The binder covered a mostly helical surface of the target, a YecA family protein from Aeromonadales. A hydrophobic patch lay between the target's helices, bordered by an exposed loop and flanked on both sides by acidic residues.

Target sequence: MNDNARLNFDAFTTLLEQHNMVVTAAEVHGVICGLICGGMARDDARWQQHFNELLNDGFGLPAELKKAVNLLFNRVYEDLIEQSRFELLLPADEEPLDDRLDAMMEWAGAFLAGFGVVQQELNKASPELQEMIQDISSITQVSGEFEQEDEESEAAFVVLYEHLKLGATLAFEEFGKGRPTPARPTLH

Starting binder, a 63-residue minibinder: MRFLRPIQGLIDDVRERLKKRGADDLEEFLELVDEIEESDEITFSRIRKIVRFYREVNEDDDQ

All structures and outcomes here were predicted by computation, and none was measured in an experiment.

The binder met this surface with its first and third helices and the loops leading into them. Each trial was made on the best design so far, called the reference, beginning with the starting binder.

## Trial 1

With F44L, the predicted grip on the target neither tightened nor loosened appreciably. At the start of binder helix 3, F44 had rested against target L97, L101, F146, S153, A156, F157 and L160. The smaller leucine kept L101, F146 and the backbone hydrogen bond to S143, and otherwise lay along target loop residues V142, G144 and E145. New interactions, including a salt bridge from binder R2 to target D135, may have offset the lost packing. The reference was kept.

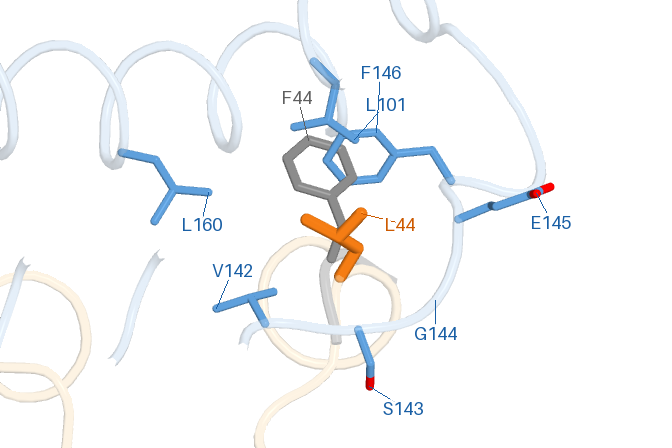
F44L near target L101, V142 and F146, with the old side chain gray, the new one orange and target residues blue. The close-ups each come from a single predicted structure, whose polar contacts are dashed; only those that persist from model to model count as bonds in the text.

## Trial 2

Introduced together, L4D and F44G gave a predicted affinity that was severely compromised, and the variant could not be placed reliably. Binder L4, in the opening loop, had touched target D135, S138 and I139, so aspartate would bring like charges together. Glycine removed the side chain that filled the hydrophobic patch. Either could explain the loss.

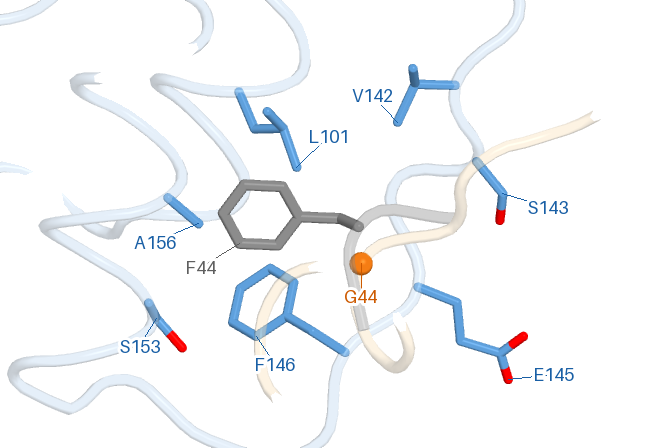
F44G overlaid on the reference pose, near target L101, F146 and A156.

## Trial 3

For I42L with R48P, the computed binding call was about unchanged. Binder loop residue I42 had formed a backbone hydrogen bond with target S143, whereas leucine only grazed V142 and S143. In helix 3, proline gave up R48's salt bridges to target D150 and E152 but lay against F146, E152 and S153. Those salt bridges therefore seemed dispensable, although a new hydrogen bond from binder E41 to S143 may have compensated. Neither substitution was carried forward.

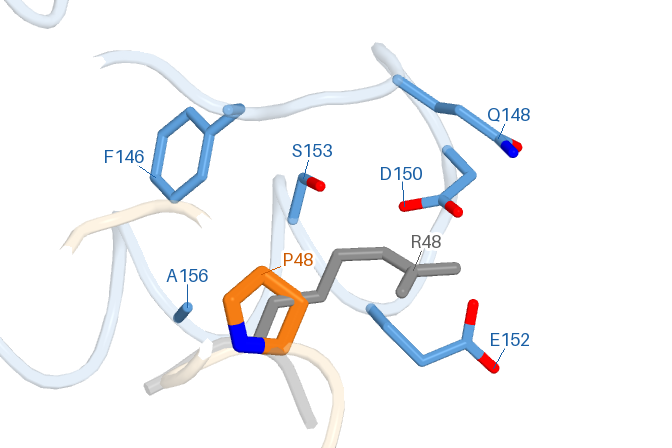
R48P beside target F146, D150, E152 and S153.

## Trial 4

Given P6Q and F44Y, the binder was predicted to bind far worse, with no dependable pose. P6, in binder helix 1, had leaned on target H163, and glutamine would remove its rigid ring. Tyrosine would push a hydroxyl toward the largely nonpolar surroundings of F44. The two effects could not be separated.

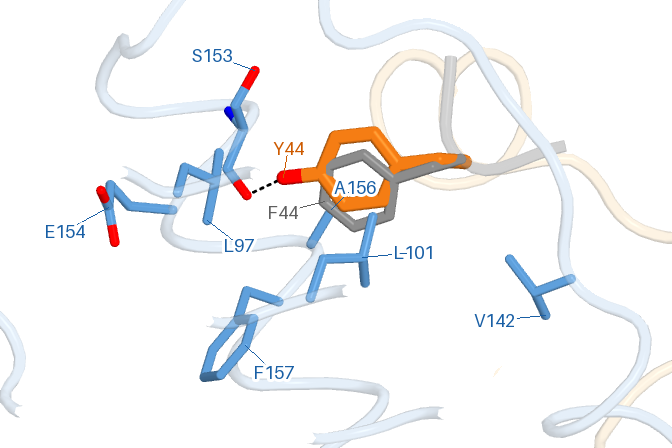
F44Y near target L97, L101 and F157.

## Trial 5

Computed against the reference, T43I was strongly negative for binding and left the placement uncertain. T43 sat in the binder loop just before helix 3, touching target S143. That contact hardly explained the loss, since it had disappeared at no net cost in trials 1 and 3. A threonine in such a position often caps the following helix with its hydroxyl, which isoleucine cannot do, so the cause may have lain in the binder's own shape.

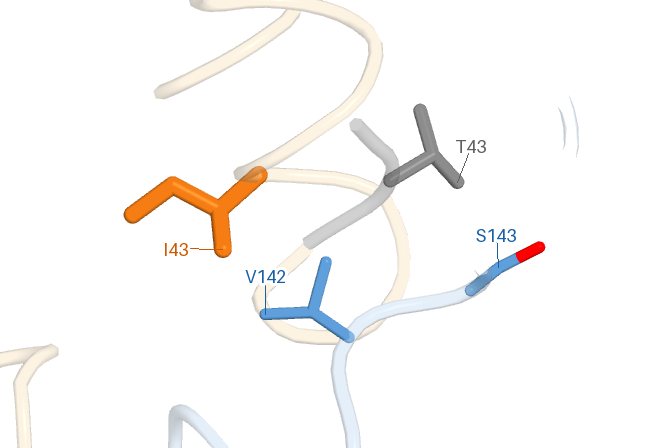
T43I overlaid on the reference pose, beside target V142 and S143.

## Trial 6

The predicted binding verdict on L4K with P6A was much worsened, and no trustworthy complex emerged. Lysine might have paired with target D135, but it also put a charge where leucine had covered I139. Alanine offered target H163 less surface than proline and would loosen the start of binder helix 1. Which mattered more was unresolved.

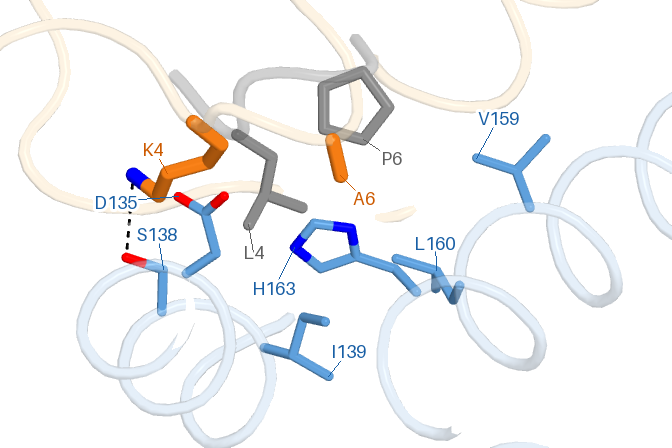
L4K and P6A near target D135, I139 and H163.

## Trial 7

The modelled grip of the R5H and I47V variant loosened, and its position was uncertain. R5, in binder helix 1, had formed salt bridges with target E128, E131 and D135, which a shorter, mostly neutral histidine would be unlikely to preserve. I47, in helix 3, had nestled against target V142, A156 and L160, and valine might leave a gap there. Neither explanation was tested alone.

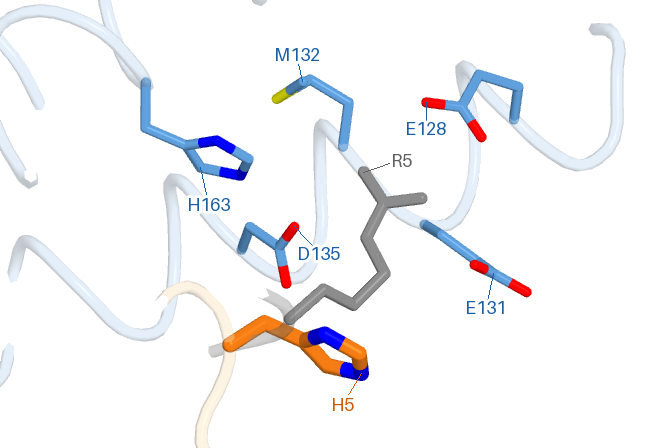
R5H overlaid on the reference pose, facing target E128, E131 and D135.

## Trial 8

Introducing R5K and I47P sharply compromised the predicted affinity and gave no reliable pose. Lysine retained the charge facing target E128, E131 and D135, though not arginine's broad hydrogen-bonding group. Proline at binder position 47 would shrink the contact with the hydrophobic patch and could distort helix 3. That made it a plausible but unproven cause.

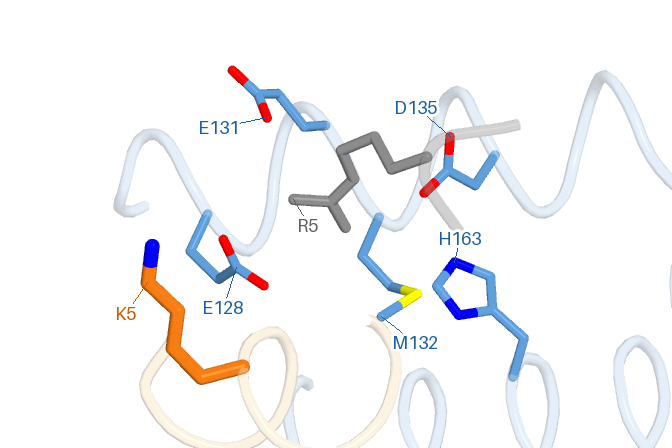
R5K overlaid on the reference pose, near target E128, E131 and D135.

## Trial 9

For L4Y with I7L, the computed call was weakened binding, without a well-defined complex. Tyrosine may have been too bulky for the space that binder L4 occupied beside target S138 and I139. I7, in helix 1, had only brushed target V159, but a differently branched side chain could also have disturbed the binder's internal packing.

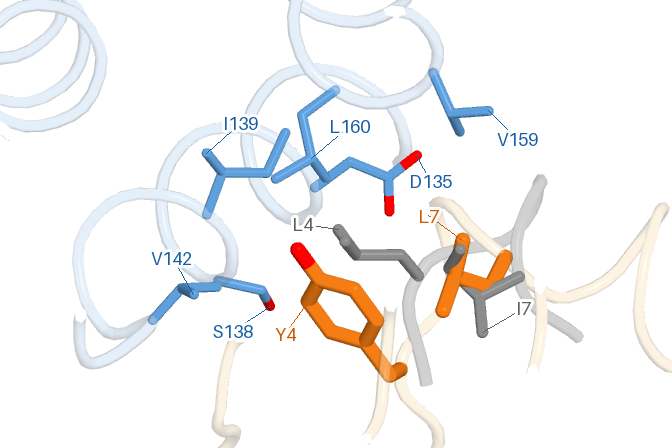
L4Y and I7L near target S138, I139 and V159.

## Trial 10

A binder given I42N and R48W was expected to bind worse, and its pose was unresolved. The bond from I42 to target S143 used the backbone, so asparagine could in principle keep it, though a polar side chain might unsettle the loop. Tryptophan removed the salt bridges to target D150 and E152. Since trial 3 had tolerated their loss, ring bulk or the loop substitution seemed the likelier problem.

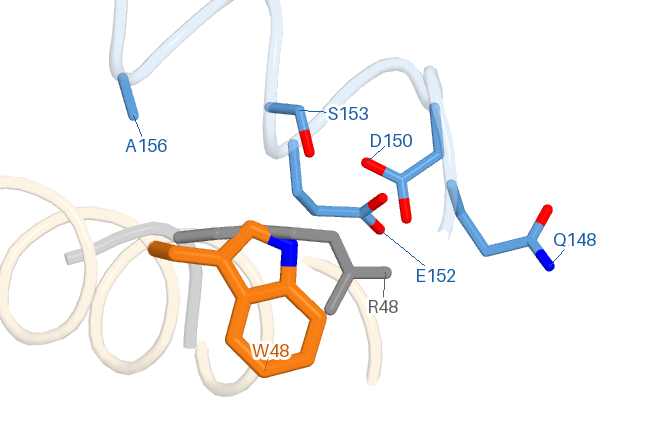
R48W beside target D150, E152 and S153.

## Trial 11

Computed against the reference, R5H with R55K was essentially flat for binding. Histidine lost the salt bridges of binder R5 but hydrogen-bonded to target E131 and D135 and still lay against both. Lysine, farther along helix 3, kept R55's salt bridge to target E151. Hydrogen bonds apparently sufficed at position 5, which pointed to I47V, or its combination with R5H, as the difficulty in trial 7. The reference stayed.

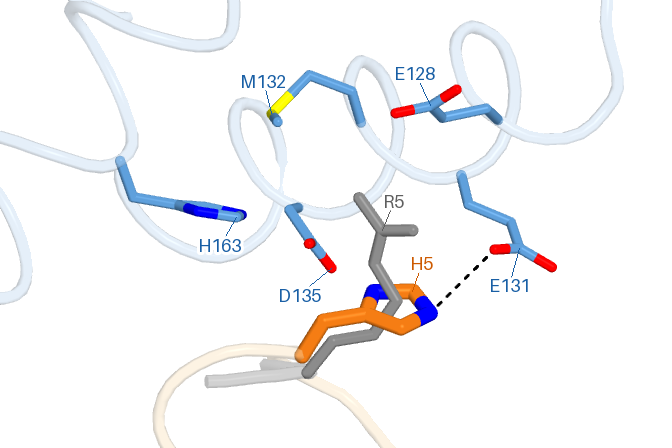
R5H beside target E128, E131 and D135.

## Trial 12

The modelled binding verdict on F44H was steady. Histidine kept target L101, F146 and the backbone bond to S143, and touched V142, while losing contacts that included F157 and L160. Binder R48 gained a hydrogen bond to target Q148. As with leucine, a smaller, largely uncharged side chain appeared adequate here, but it did not displace the reference.

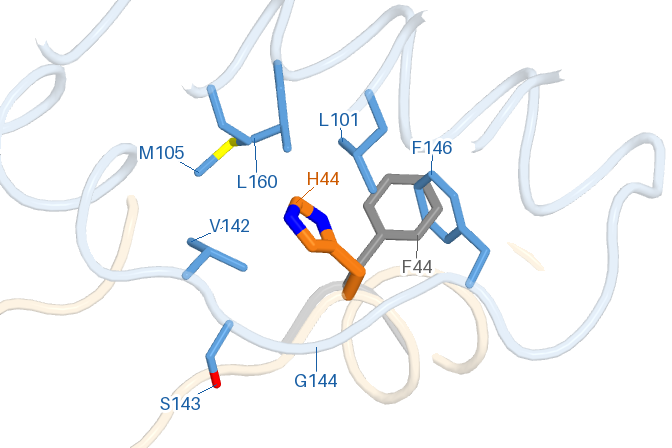
H44 from the F44H substitution, near target L101, V142 and F146.

## Trial 13

With R5Y and F44M, the predicted grip loosened and no clear pose was found. Tyrosine replaced the charge facing target E128, E131 and D135 with a large ring. Methionine remained nonpolar but brought more flexibility to the hydrophobic patch. Each position had tolerated another residue, and the earlier contacts did not show which substitution was responsible.

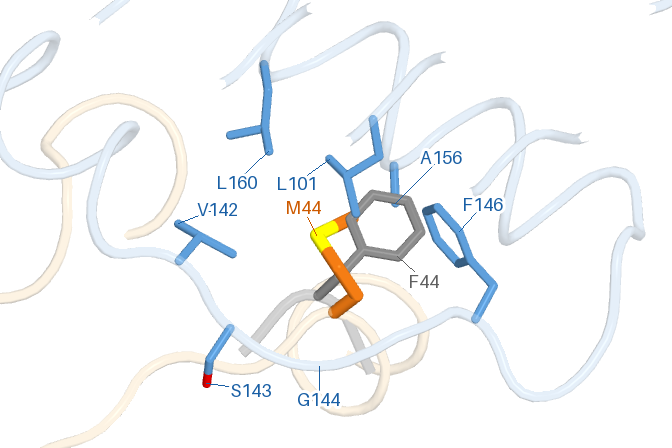
F44M near target L101, F146 and L160.

## Trial 14

Introduced alone, I7V left the predicted affinity roughly conserved. Binder I7 had made only glancing contact with target V159, and the shorter valine had no persistent partner on the target. The position seemed to contribute little in this design, and isoleucine was retained.

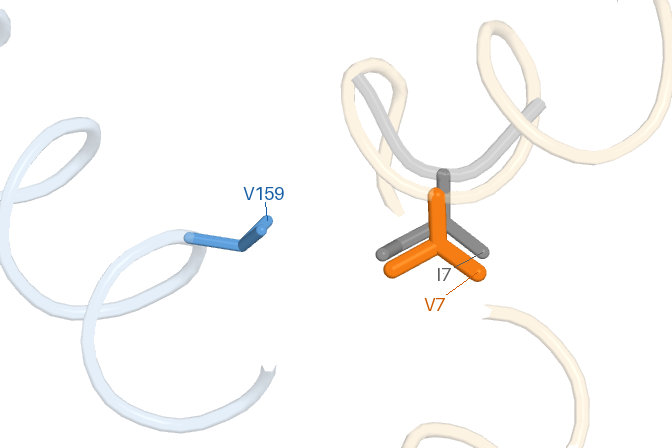
I7V near target V159.

## Trial 15

For R48I, the computed binding call was improved. Isoleucine gave up the salt bridges to target D150 and E152 and the hydrogen bond to S153, but fitted against F146, E152 and S153. Binder R52 took over the salt bridge to D150, and F44 gained contact with target G144. A compact nonpolar side chain apparently suited the F146 ring while a neighbor supplied the charge. Proline had touched the same residues without a gain, perhaps because of its backbone constraints or the accompanying I42L. R48I became the reference.

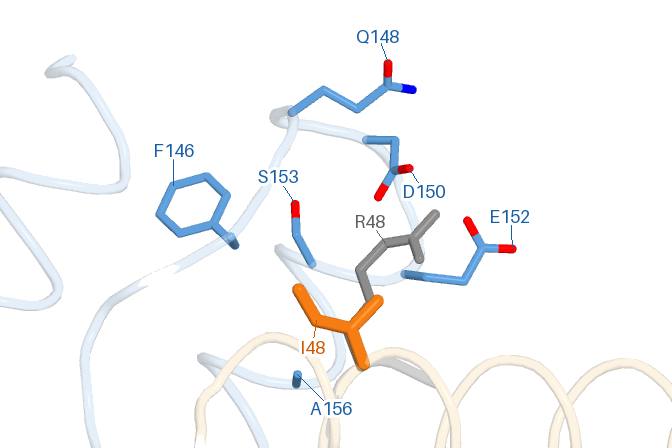
R48I beside target F146, D150, E152 and S153.

## Trial 16

Given S45V and I48P, the binder was predicted to bind far worse than the new reference, with no credible pose. S45, early in binder helix 3, had made a backbone hydrogen bond to target E145, which a branched valine might hinder. Proline replaced the isoleucine lying against target F146. It had been tolerated in trial 3, so valine or the combination may have added to any cost of losing I48.

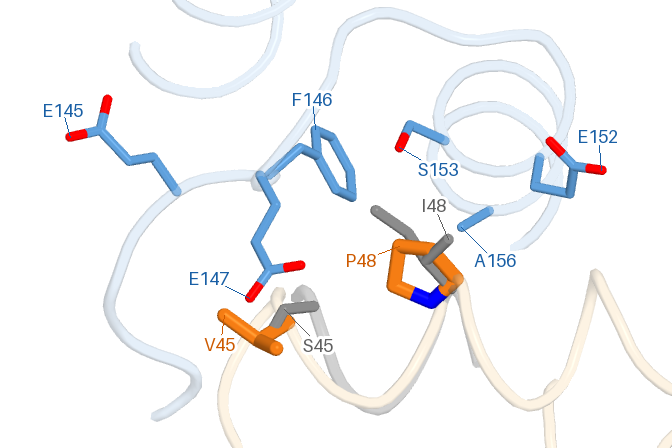
S45V and I48P near target E145, F146 and E152.

## Trial 17

The computed outcome of F44R was strongly negative for binding, and the complex was poorly defined. Binder F44 had been surrounded by target residues including L101, F146, F157 and L160. Arginine would bring a long, charged side chain into this greasy site, probably a much costlier change than leucine or histidine. The R48I design remained the reference.

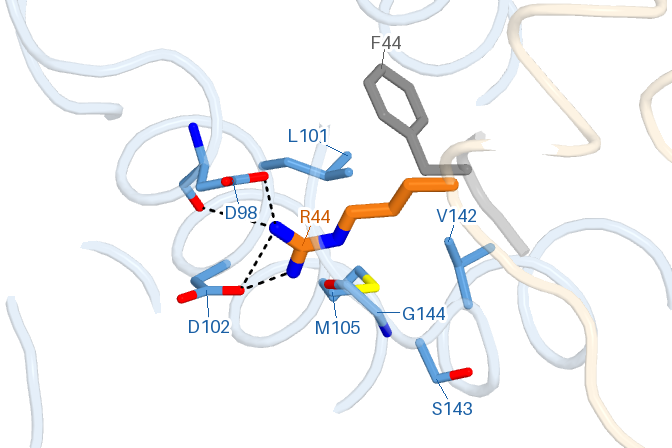
F44R near target D98, L101, D102 and M105.

## Trial 18

The predicted binding verdict on L4P with S45E was greatly improved. Proline lost leucine's contact with target D135 but kept S138 and I139, and may have stiffened the binder's opening loop. Glutamate preserved the backbone bond to target E145, lay against F146 and E147, and hydrogen-bonded to the E147 backbone, despite the nearby like charge. Elsewhere, binder R2 gained a backbone hydrogen bond to target S138, R5 regained its salt bridge to E128, and I7 reached L160. Neither substitution could be credited alone, and both were carried forward.

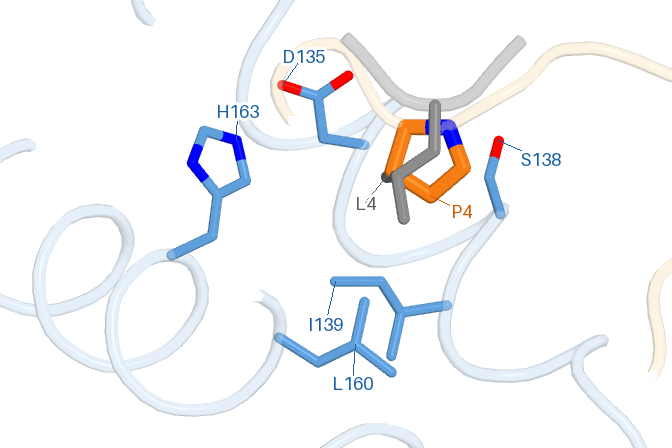
L4P beside target D135, S138 and I139.

## The resulting design

The best design combined L4P, S45E and R48I. It was predicted to bind far better than the starting binder, with a confidently modelled interface.

Final sequence: MRFPRPIQGLIDDVRERLKKRGADDLEEFLELVDEIEESDEITFERIIKIVRFYREVNEDDDQ

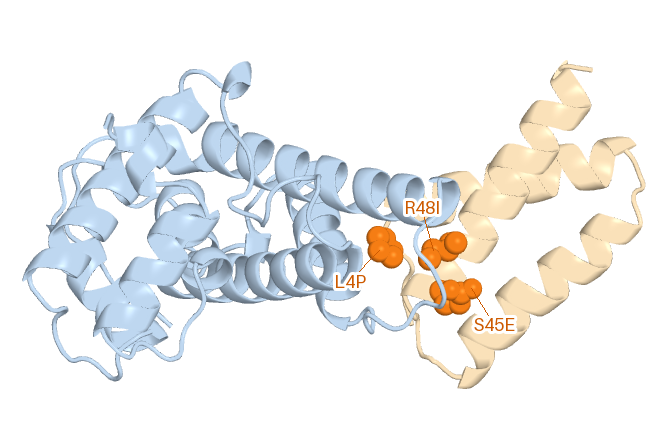
The whole final complex, with the target pale blue, the binder pale orange and the side chains that differ from the start as orange spheres.

## What the predictions favored

The predictions favored a hydrophobic center, held beside the target's loop by backbone hydrogen bonds. Binder F44 filled the patch around target L101, F146, F157 and L160, supported by I47 against V142 and V51 against A156. Leucine and histidine were tolerated at position 44, whereas arginine was disfavored. Binder residues 42 and 44 bonded to the backbone of target S143, and residue 45 to that of E145. Threonine was preferred to isoleucine at position 43, and isoleucine to arginine at 48, beside target F146.

Positive charge suited the edges. Binder R2 and R5 faced the acidic stretch of target E128, E131 and D135, while R52 and R55 met D150, E151 and E152. Histidine at 5 with lysine at 55 was also acceptable. The largest predicted gain came from proline at 4, against target I139, together with glutamate at 45, along the target loop.

Changes to treat cautiously included charged or bulky residues at 4, replacement of P6 or I47, glycine, tyrosine or methionine at 44, and valine at 45, although each was tested only alongside another substitution.